# Edits to a helical minibinder against a DUF4440 protein

The target was a bacterial DUF4440 domain-containing protein, possibly a single domain of it.

Target sequence: MTAPQSDRGTGEREQFLRWLEGTLHAAELALHDGDAEPRRALWSRQEPVSVLGAWRTAIGQEEVGALFTDLGRSFSECTSYSFELLAYDVVGDMAYTAGLEHTSTSVDGEPRTYTLRATQVYRREDGAWRVVHRHGDTVVVEPAATPVSPPEWAATTTGGGSA

The site comprised helical residues Thr23, Ala26, Ala27, Leu29, Asp33, Glu37, Pro38, Ala41 and Leu42, loop residues Gly34, Asp35, Glu77 and Cys78, and Thr79 on a strand. All structures were modeled, so every effect on binding is a prediction rather than a measurement.

Starting binder: MAERILAVLDRLAGEPRVTVEEIAAALLEELGPLFLPEGLSYERIRRRLRRQAEVLKIYFDEDPESARQYVRRRADFFERKLRRR

In silico complex, binder last:
């Protein structure tokens, strides 16, 4: 890397990454284990805020709050959560991250393992980083090349013992 | 369980700047012995309580009363989560 324009820029990026890997990561673990309040507490208290989520879009404080309440009710028994950071930047009081969230948890009591593409935008408010926007969506999985139509009555086994 | 966490927060409320490490140490001292009969290793107990300290720090940075209210609102959750293996 060429010489940085200033040491403060490098230091601010390191501070942001420490916050991301510490504070935000702890809140994400709590959320996926059924406690949405810490994640909500890291969200901006200002307007506008927004989520383009894999399951629901929420615009503004009221809808974002309702979304986190519902997510907290849906998630339980998290066995792993990680964020694979692919890109980020910190410019003044704004930052963004883009990456892959790898999650193993239960959703409405059903164990799930999935990956989301996630972009989040942050603003420093009163000396603390806050999330102002999140876009998270499923990774498109290419179907197996022309899979055969499902068996006509594969559903008869759905009543069998789940494990 | 929540009462023990609240006692920790009361002790720390008089300090002007509480670190995650201080919260984690206080939680480990207060709660650590409760988990040993449940078969968790000491390192898993430490890691679990460190994570809890990081969450409490979020609220404590807002103000100490916010942290106390969070623990009260989530008392049932703490009982379930911290009692699970």
């Amino acid at each position: 890397m060429t010489a940085p324009q200033s040491d403060r820029g490098t230091g601010e990026r390191e501070q942001f990454l420490r916050w991301l890997e510490g504070t935000l990561h702890a809140a994400e673990l709590a959320l996926h284990d059924g406690d949405a309040e810490p994640r909500r507490a890291l969200w901006s208290r200002q307007e506008p805020v927004s989520v383009l989520g894999a399951w629901r879009t929420a615009i503004g404080q009221e809808e974002v709050g309702a979304l986190f309440t519902d997510l907290g009710r849906s998630f339980s028994e998290c066995t792993s959560y990680s964020f694979e950071l692919l890109a980020y930047d910190v410019v003044g009081d704004m930052a963004y991250t883009a990456g892959l969230e790898h999650t193993s948890t239960s959703v409405d009591g059903e164990p799930r393992t999935y990956t989301l593409r996630a972009t989040q935008v942050y603003r420093r408010e009163d000396g603390a980083w806050r999330v102002v926007h999140r876009h998270g969506d499923t990774v498109v999985v290419e179907p197996a090349a022309t899979p055969v139509s499902p068996p006509e009555w594969a559903a008869t086994t759905t009543g069998g013992g789940s494990a | 369980m929540a009462e023990r966490i609240l006692a920790v927060l009361d002790r720390l409320a008089g300090e002007p700047r509480v670190t995650v490490e201080e919260i984690a140490a206080a939680l480990l001292e207060e709660l650590g012995p409760l988990f040993l009969p449940e078969g968790l290793s000491y390192e898993r107990i430490r890691r679990r309580l460190r994570r809890q300290a990081e969450v409490l720090k979020i609220y404590f940075d807002e103000d100490p009363e916010s942290a106390r209210q969070y623990v009260r609102r989530r008392a049932d959750f703490f009982e379930r989560k911290l009692r699970r293996r």

This 85-residue design had no reliable placement on the target.

## Y59N and Y70F

Adding Y59N and Y70F was predicted to weaken binding. The edits replaced a helix 3 ring with a small amide and removed a helix 4 hydroxyl. Neither design docked reliably, so contacts offered no explanation.

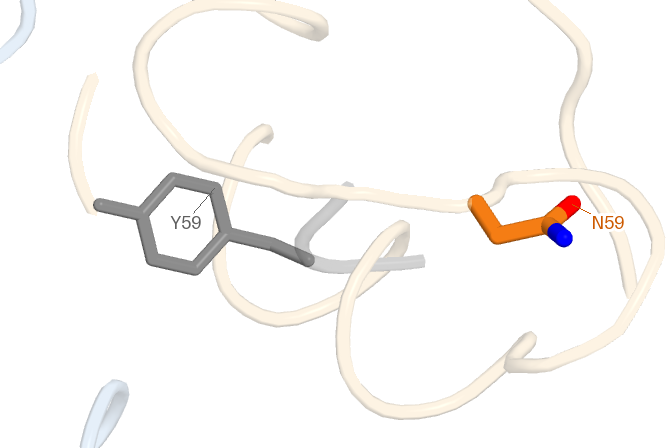
Y59N, with the old binder overlaid on the new pose and no target residue in range; close-ups show old side chains gray, new ones orange and target residues blue. The close-ups each come from a single predicted structure, whose polar contacts are dashed; the discussion ignores those that don't recur across predictions.

## Y59K and R84L

On the modeled evidence, Y59K with R84L was a loss for binding. The mutant gained a positive charge on helix 3 and lost one in the terminal loop, and its placement remained uncertain.

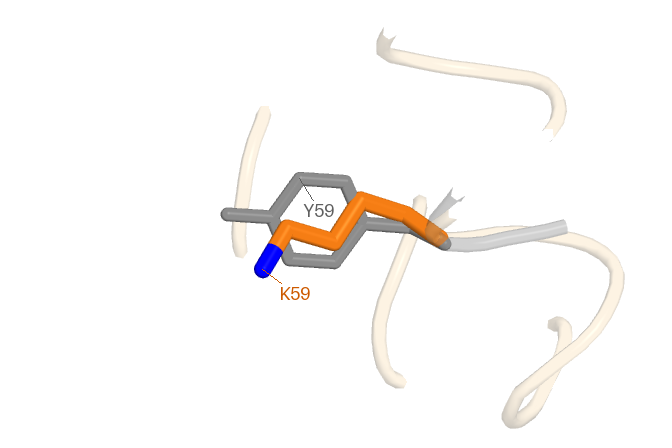
Y59K, with the old binder overlaid on the new pose and no target residue in range.

## I58R and Y59W

Checked in silico, I58R with Y59W looked like a downgrade. Placing a long cation and a larger ring together on helix 3 produced no dependable interface.

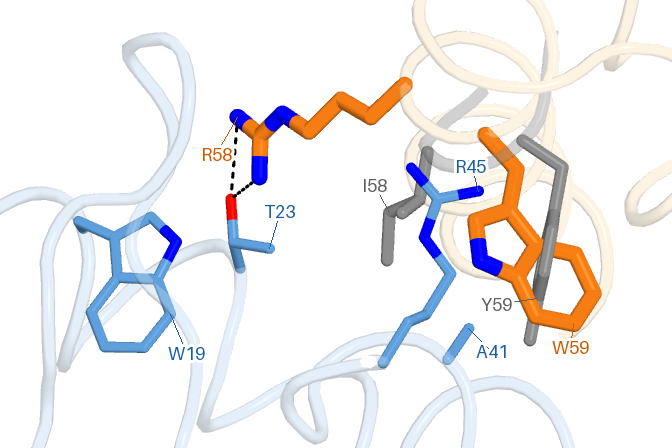
I58R and Y59W near target Trp19, Thr23, Ala41 and Arg45, with the old binder overlaid on the new pose.

## I58G and Y70L

Relative to the starting design, I58G with Y70L weakened the predicted interaction. The mutant lost a helix 3 side chain and a helix 4 ring, and again failed to settle on the target.

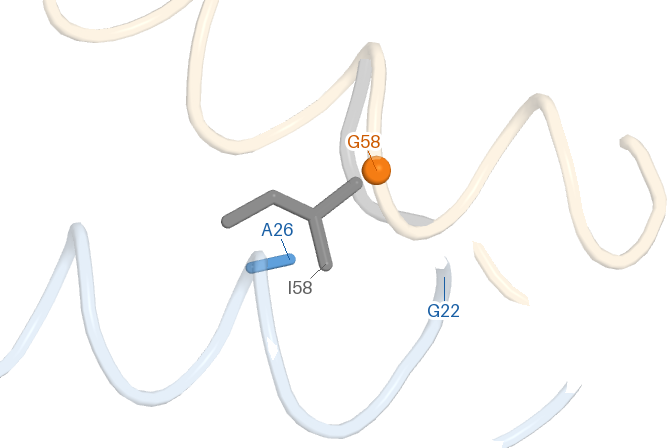
I58G near target Gly22 and Ala26, with the old binder overlaid on the new pose.

## Q52R and E54A

According to the structural model, Q52R with E54A greatly increased binding. A defined pose emerged, with helix 3 placing Arg52 in a salt bridge to target Asp33 and Ala54 lightly against target Ala26. Trading an acid for a base plausibly suited this acidic site, although neither edit was tested alone. This mutant became the best design so far.

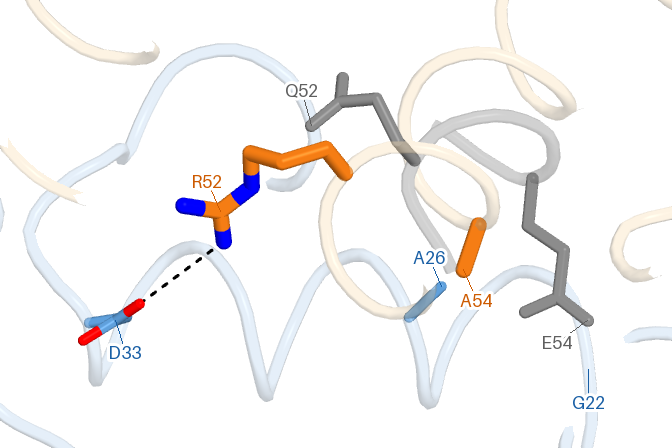
Q52R and E54A with target Gly22, Ala26 and Asp33.

## I45V and R51A

Adding I45V and R51A to helix 3 was expected to weaken binding. Position 45 made no lasting target contact in either form. Binder Arg51 had lain against target Leu29, paired with Asp33 and hydrogen-bonded to the Cys78 backbone. Alanine kept none of these contacts, which likely explained the decline.

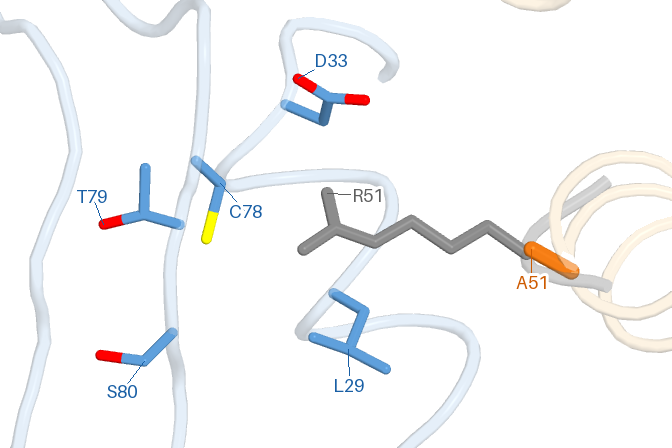
R51A with target Leu29, Asp33, Cys78, Thr79 and Ser80.

## R52Y and R73G

As modeled, R52Y with R73G was a large loss for binding. Binder Arg52 had formed a salt bridge with target Asp33, and Arg73, on helix 4, another with Glu37. With both charges gone, the pose became unreliable. Glycine may also have loosened the helix.

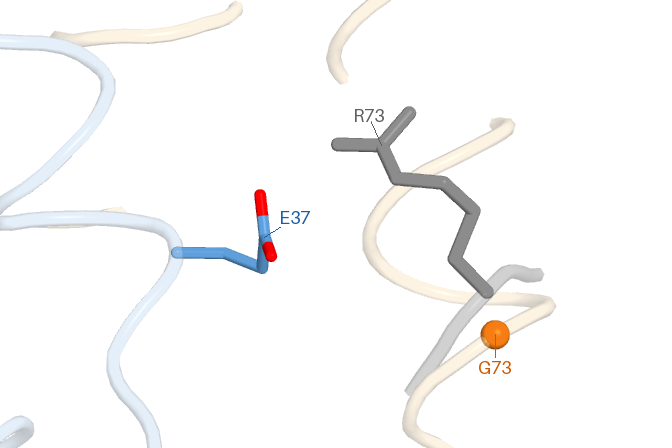
R73G with target Glu37.

## Y70H and R84Y

In silico, Y70H with R84Y looked like a major downgrade. Binder Tyr70 had hydrogen-bonded to target Asp35 and rested against Glu37 and Pro38, while Arg84 had paired with Glu77. The mutant had no dependable pose, perhaps because histidine reached less far and tyrosine lacked the charge.

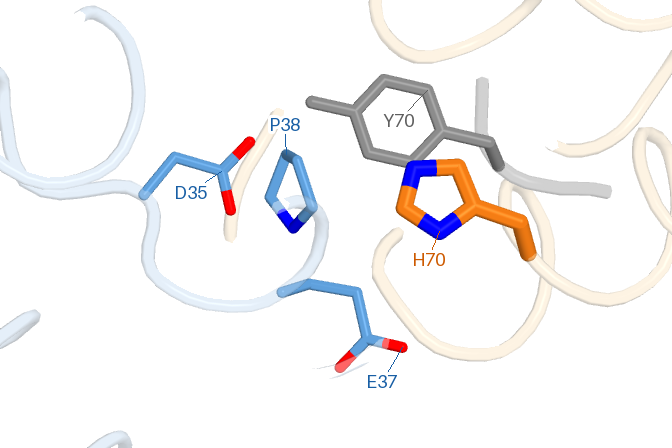
Y70H with target Asp35, Glu37 and Pro38.

## L28A and Y42E

Relative to the best design so far, L28A with Y42E strengthened the predicted interaction. Neither binder position, on helices 2 and 3 respectively, touched the target consistently before or after, so contacts did not explain the gain. Both edits were carried forward.

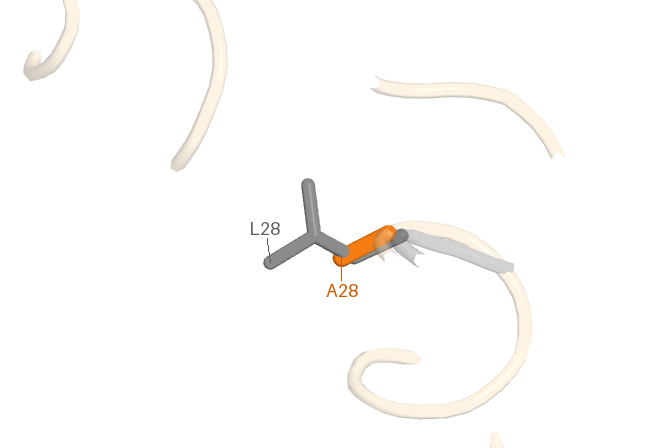
L28A, with no target residue in range.

## R51H and A54V

The structural model indicated that R51H with A54V decreased binding. Binder His51 touched target Leu29 and Ala30, but hydrogen-bonded to Asp33 instead of forming a salt bridge and lost the Cys78 backbone bond. Val54 extended alanine's slight contact with target Ala26 to Ala27 and Pro38.

Elsewhere, binder Arg52 gained a salt bridge to target Asp35, while Lys81 lost its backbone bond and packing with Asp33, and Arg74 its packing with Glu37. The added contacts apparently did not offset the losses.

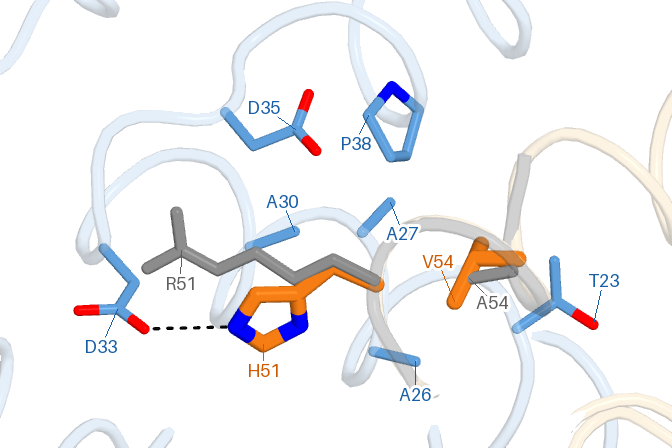
R51H and A54V near target Ala26, Ala27, Asp33 and Pro38, with the old binder overlaid on the new pose.

## A54F and I58L

Adding A54F and I58L was predicted to weaken binding sharply. Binder Ala54 had grazed target Ala26, and Ile58 had rested on Thr23 and Ala27. The mutant could not be placed reliably, possibly because a bulky ring and different branching fitted this close helical contact poorly.

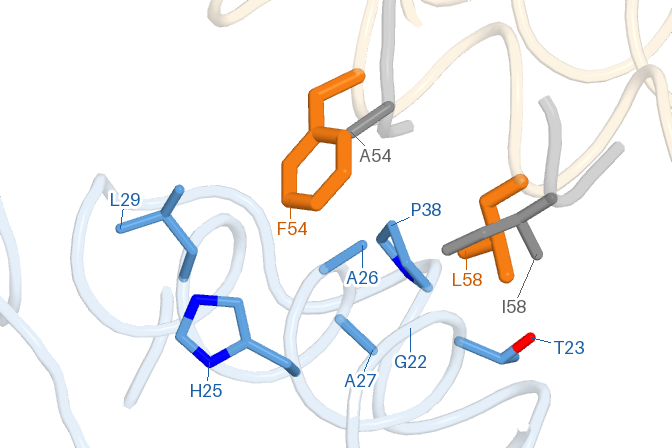
A54F and I58L with target residues including Thr23, Ala26 and Ala27.

## A54L and F77Q

By computation, A54L with F77Q was a large loss for binding. Binder Leu54 reached target Gly22 as well as Ala26. On helix 4, Phe77 had covered target Gly34 and Asp35; glutamine kept Asp35 and bonded to the Asp33 backbone, but left Gly34.

Helix 3 appeared to shift. Binder Val55, Ile58 and Tyr59 gained packing on target Ala26, Leu42 and Glu37, respectively, but Ile58 left Ala27 and Arg51 lost its Asp33 and Cys78 bonds. Crowding at position 54 or loss of the ring could have been responsible.

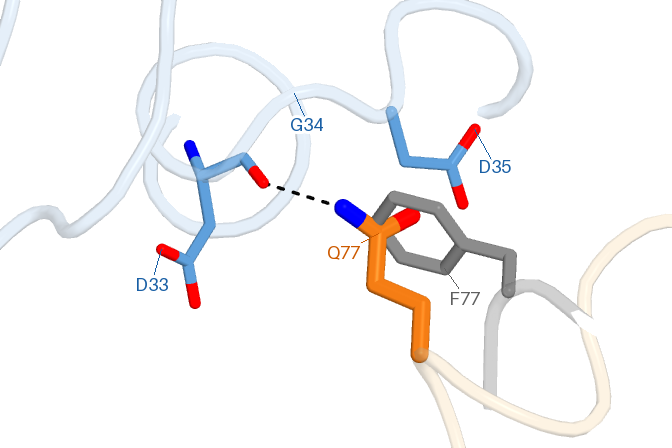
F77Q with target Asp33, Gly34 and Asp35.

## R74Y and R84N

Checked in silico, R74Y with R84N looked like a severe downgrade. Binder Arg74, on helix 4, had bridged target Asp35 and Glu37, and Arg84 had paired with Glu77. Neutral replacements could not form these salt bridges, a likely reason the pose became uncertain.

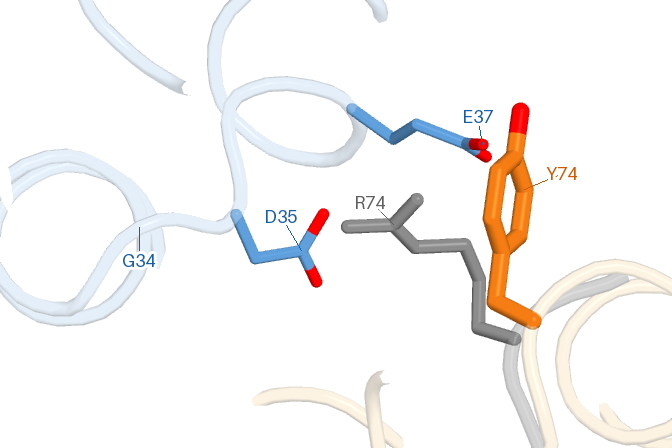
R74Y near target Gly34, Asp35 and Glu37, with the mutant overlaid on the earlier pose.

## L6A and V55A

Compared with the best design so far, L6A with V55A made the predicted interaction stronger. Position 6, on helix 1, stayed outside the interface. Binder Val55 had pressed on target Pro38, whereas Ala55 only brushed Pro38 and Ala26. Binder Tyr70, Arg74 and Phe77 gained packing on target Pro38, Asp35 and Asp33, respectively, suggesting that the smaller side chain let helix 4 sit closer. Both edits were kept.

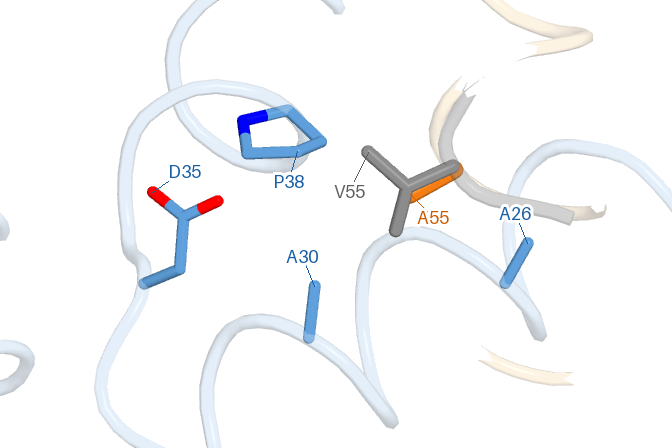
V55A with target Ala26, Ala30, Asp35 and Pro38.

## I58V and Y59L

According to the structural model, I58V with Y59L left binding essentially unaffected. Binder Val58 kept target Thr23 but exchanged Ala26 and Ala27 for Pro38 and Leu42. Leu59 packed against target Glu37 and Pro38, without tyrosine's hydrogen bond to the Glu37 backbone. Binder Tyr70 moved from Pro38 to Glu37, and Arg74 lost packing on Asp35 and Glu37. The changes seemingly balanced, and the edits were not kept.

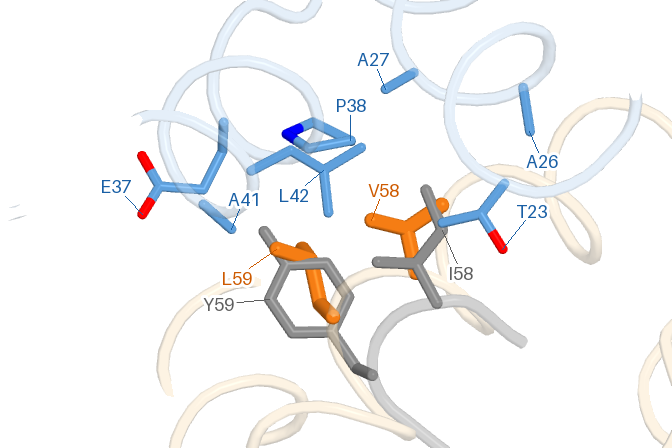
I58V and Y59L with target residues including Thr23, Glu37, Pro38 and Leu42.

## Y59R and K81R

Adding Y59R and K81R was expected to make binding much weaker. Binder Tyr59 had engaged target Pro38 and the Glu37 backbone, while Lys81, on helix 4, had held both the side chain and backbone of Asp33. The mutant lacked a reliable pose despite its extra charge, suggesting that side-chain shape also mattered.

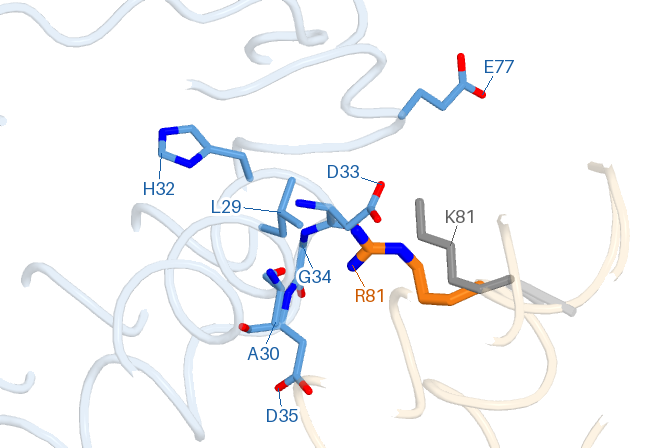
K81R near target His32, Asp33 and Glu77, with the mutant overlaid on the earlier pose.

## The final design and the target's preferences

The best design overall carried L6A, L28A, Y42E, Q52R, E54A and V55A. It had a well-defined modeled interface and was predicted to bind far better than the start.

Final binder: MAERIAAVLDRLAGEPRVTVEEIAAALAEELGPLFLPEGLSEERIRRRLRRRAAALKIYFDEDPESARQYVRRRADFFERKLRRR

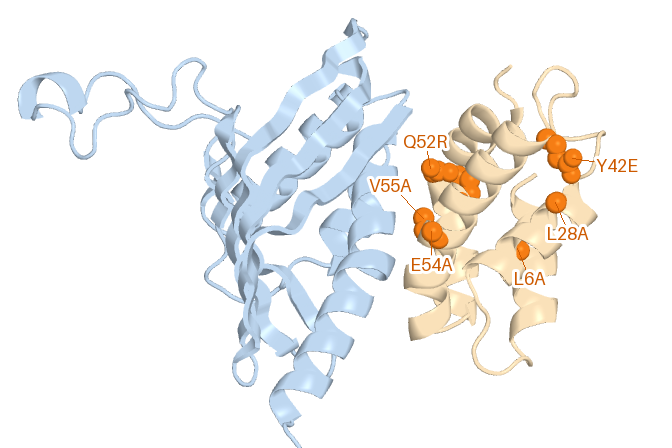
The final complex, with the target pale blue, the binder pale orange and side chains differing from the start as orange spheres.

The predictions favored positive side chains on helices 3 and 4 facing the target's acids: binder Arg51, Arg52 and Lys81 at Asp33, Arg74 at Asp35, and Arg73 at Glu37. Around these, they favored a ring at binder position 77 over target residues 33 to 35, and Tyr70 linking target Asp35 and Pro38. Binder Ile58 and Tyr59 supplied nonpolar packing on target Thr23, Ala26, Ala27 and Pro38, with the valine and leucine pair tolerated. Alanine was favored at binder positions 54 and 55, near target Ala26.

The predictions argued against enlarging position 54, removing interface arginines or the rings at 70 and 77, and placing arginine at 59 and 81 together. Because every mutant carried two edits, these preferences for individual positions remained inferences.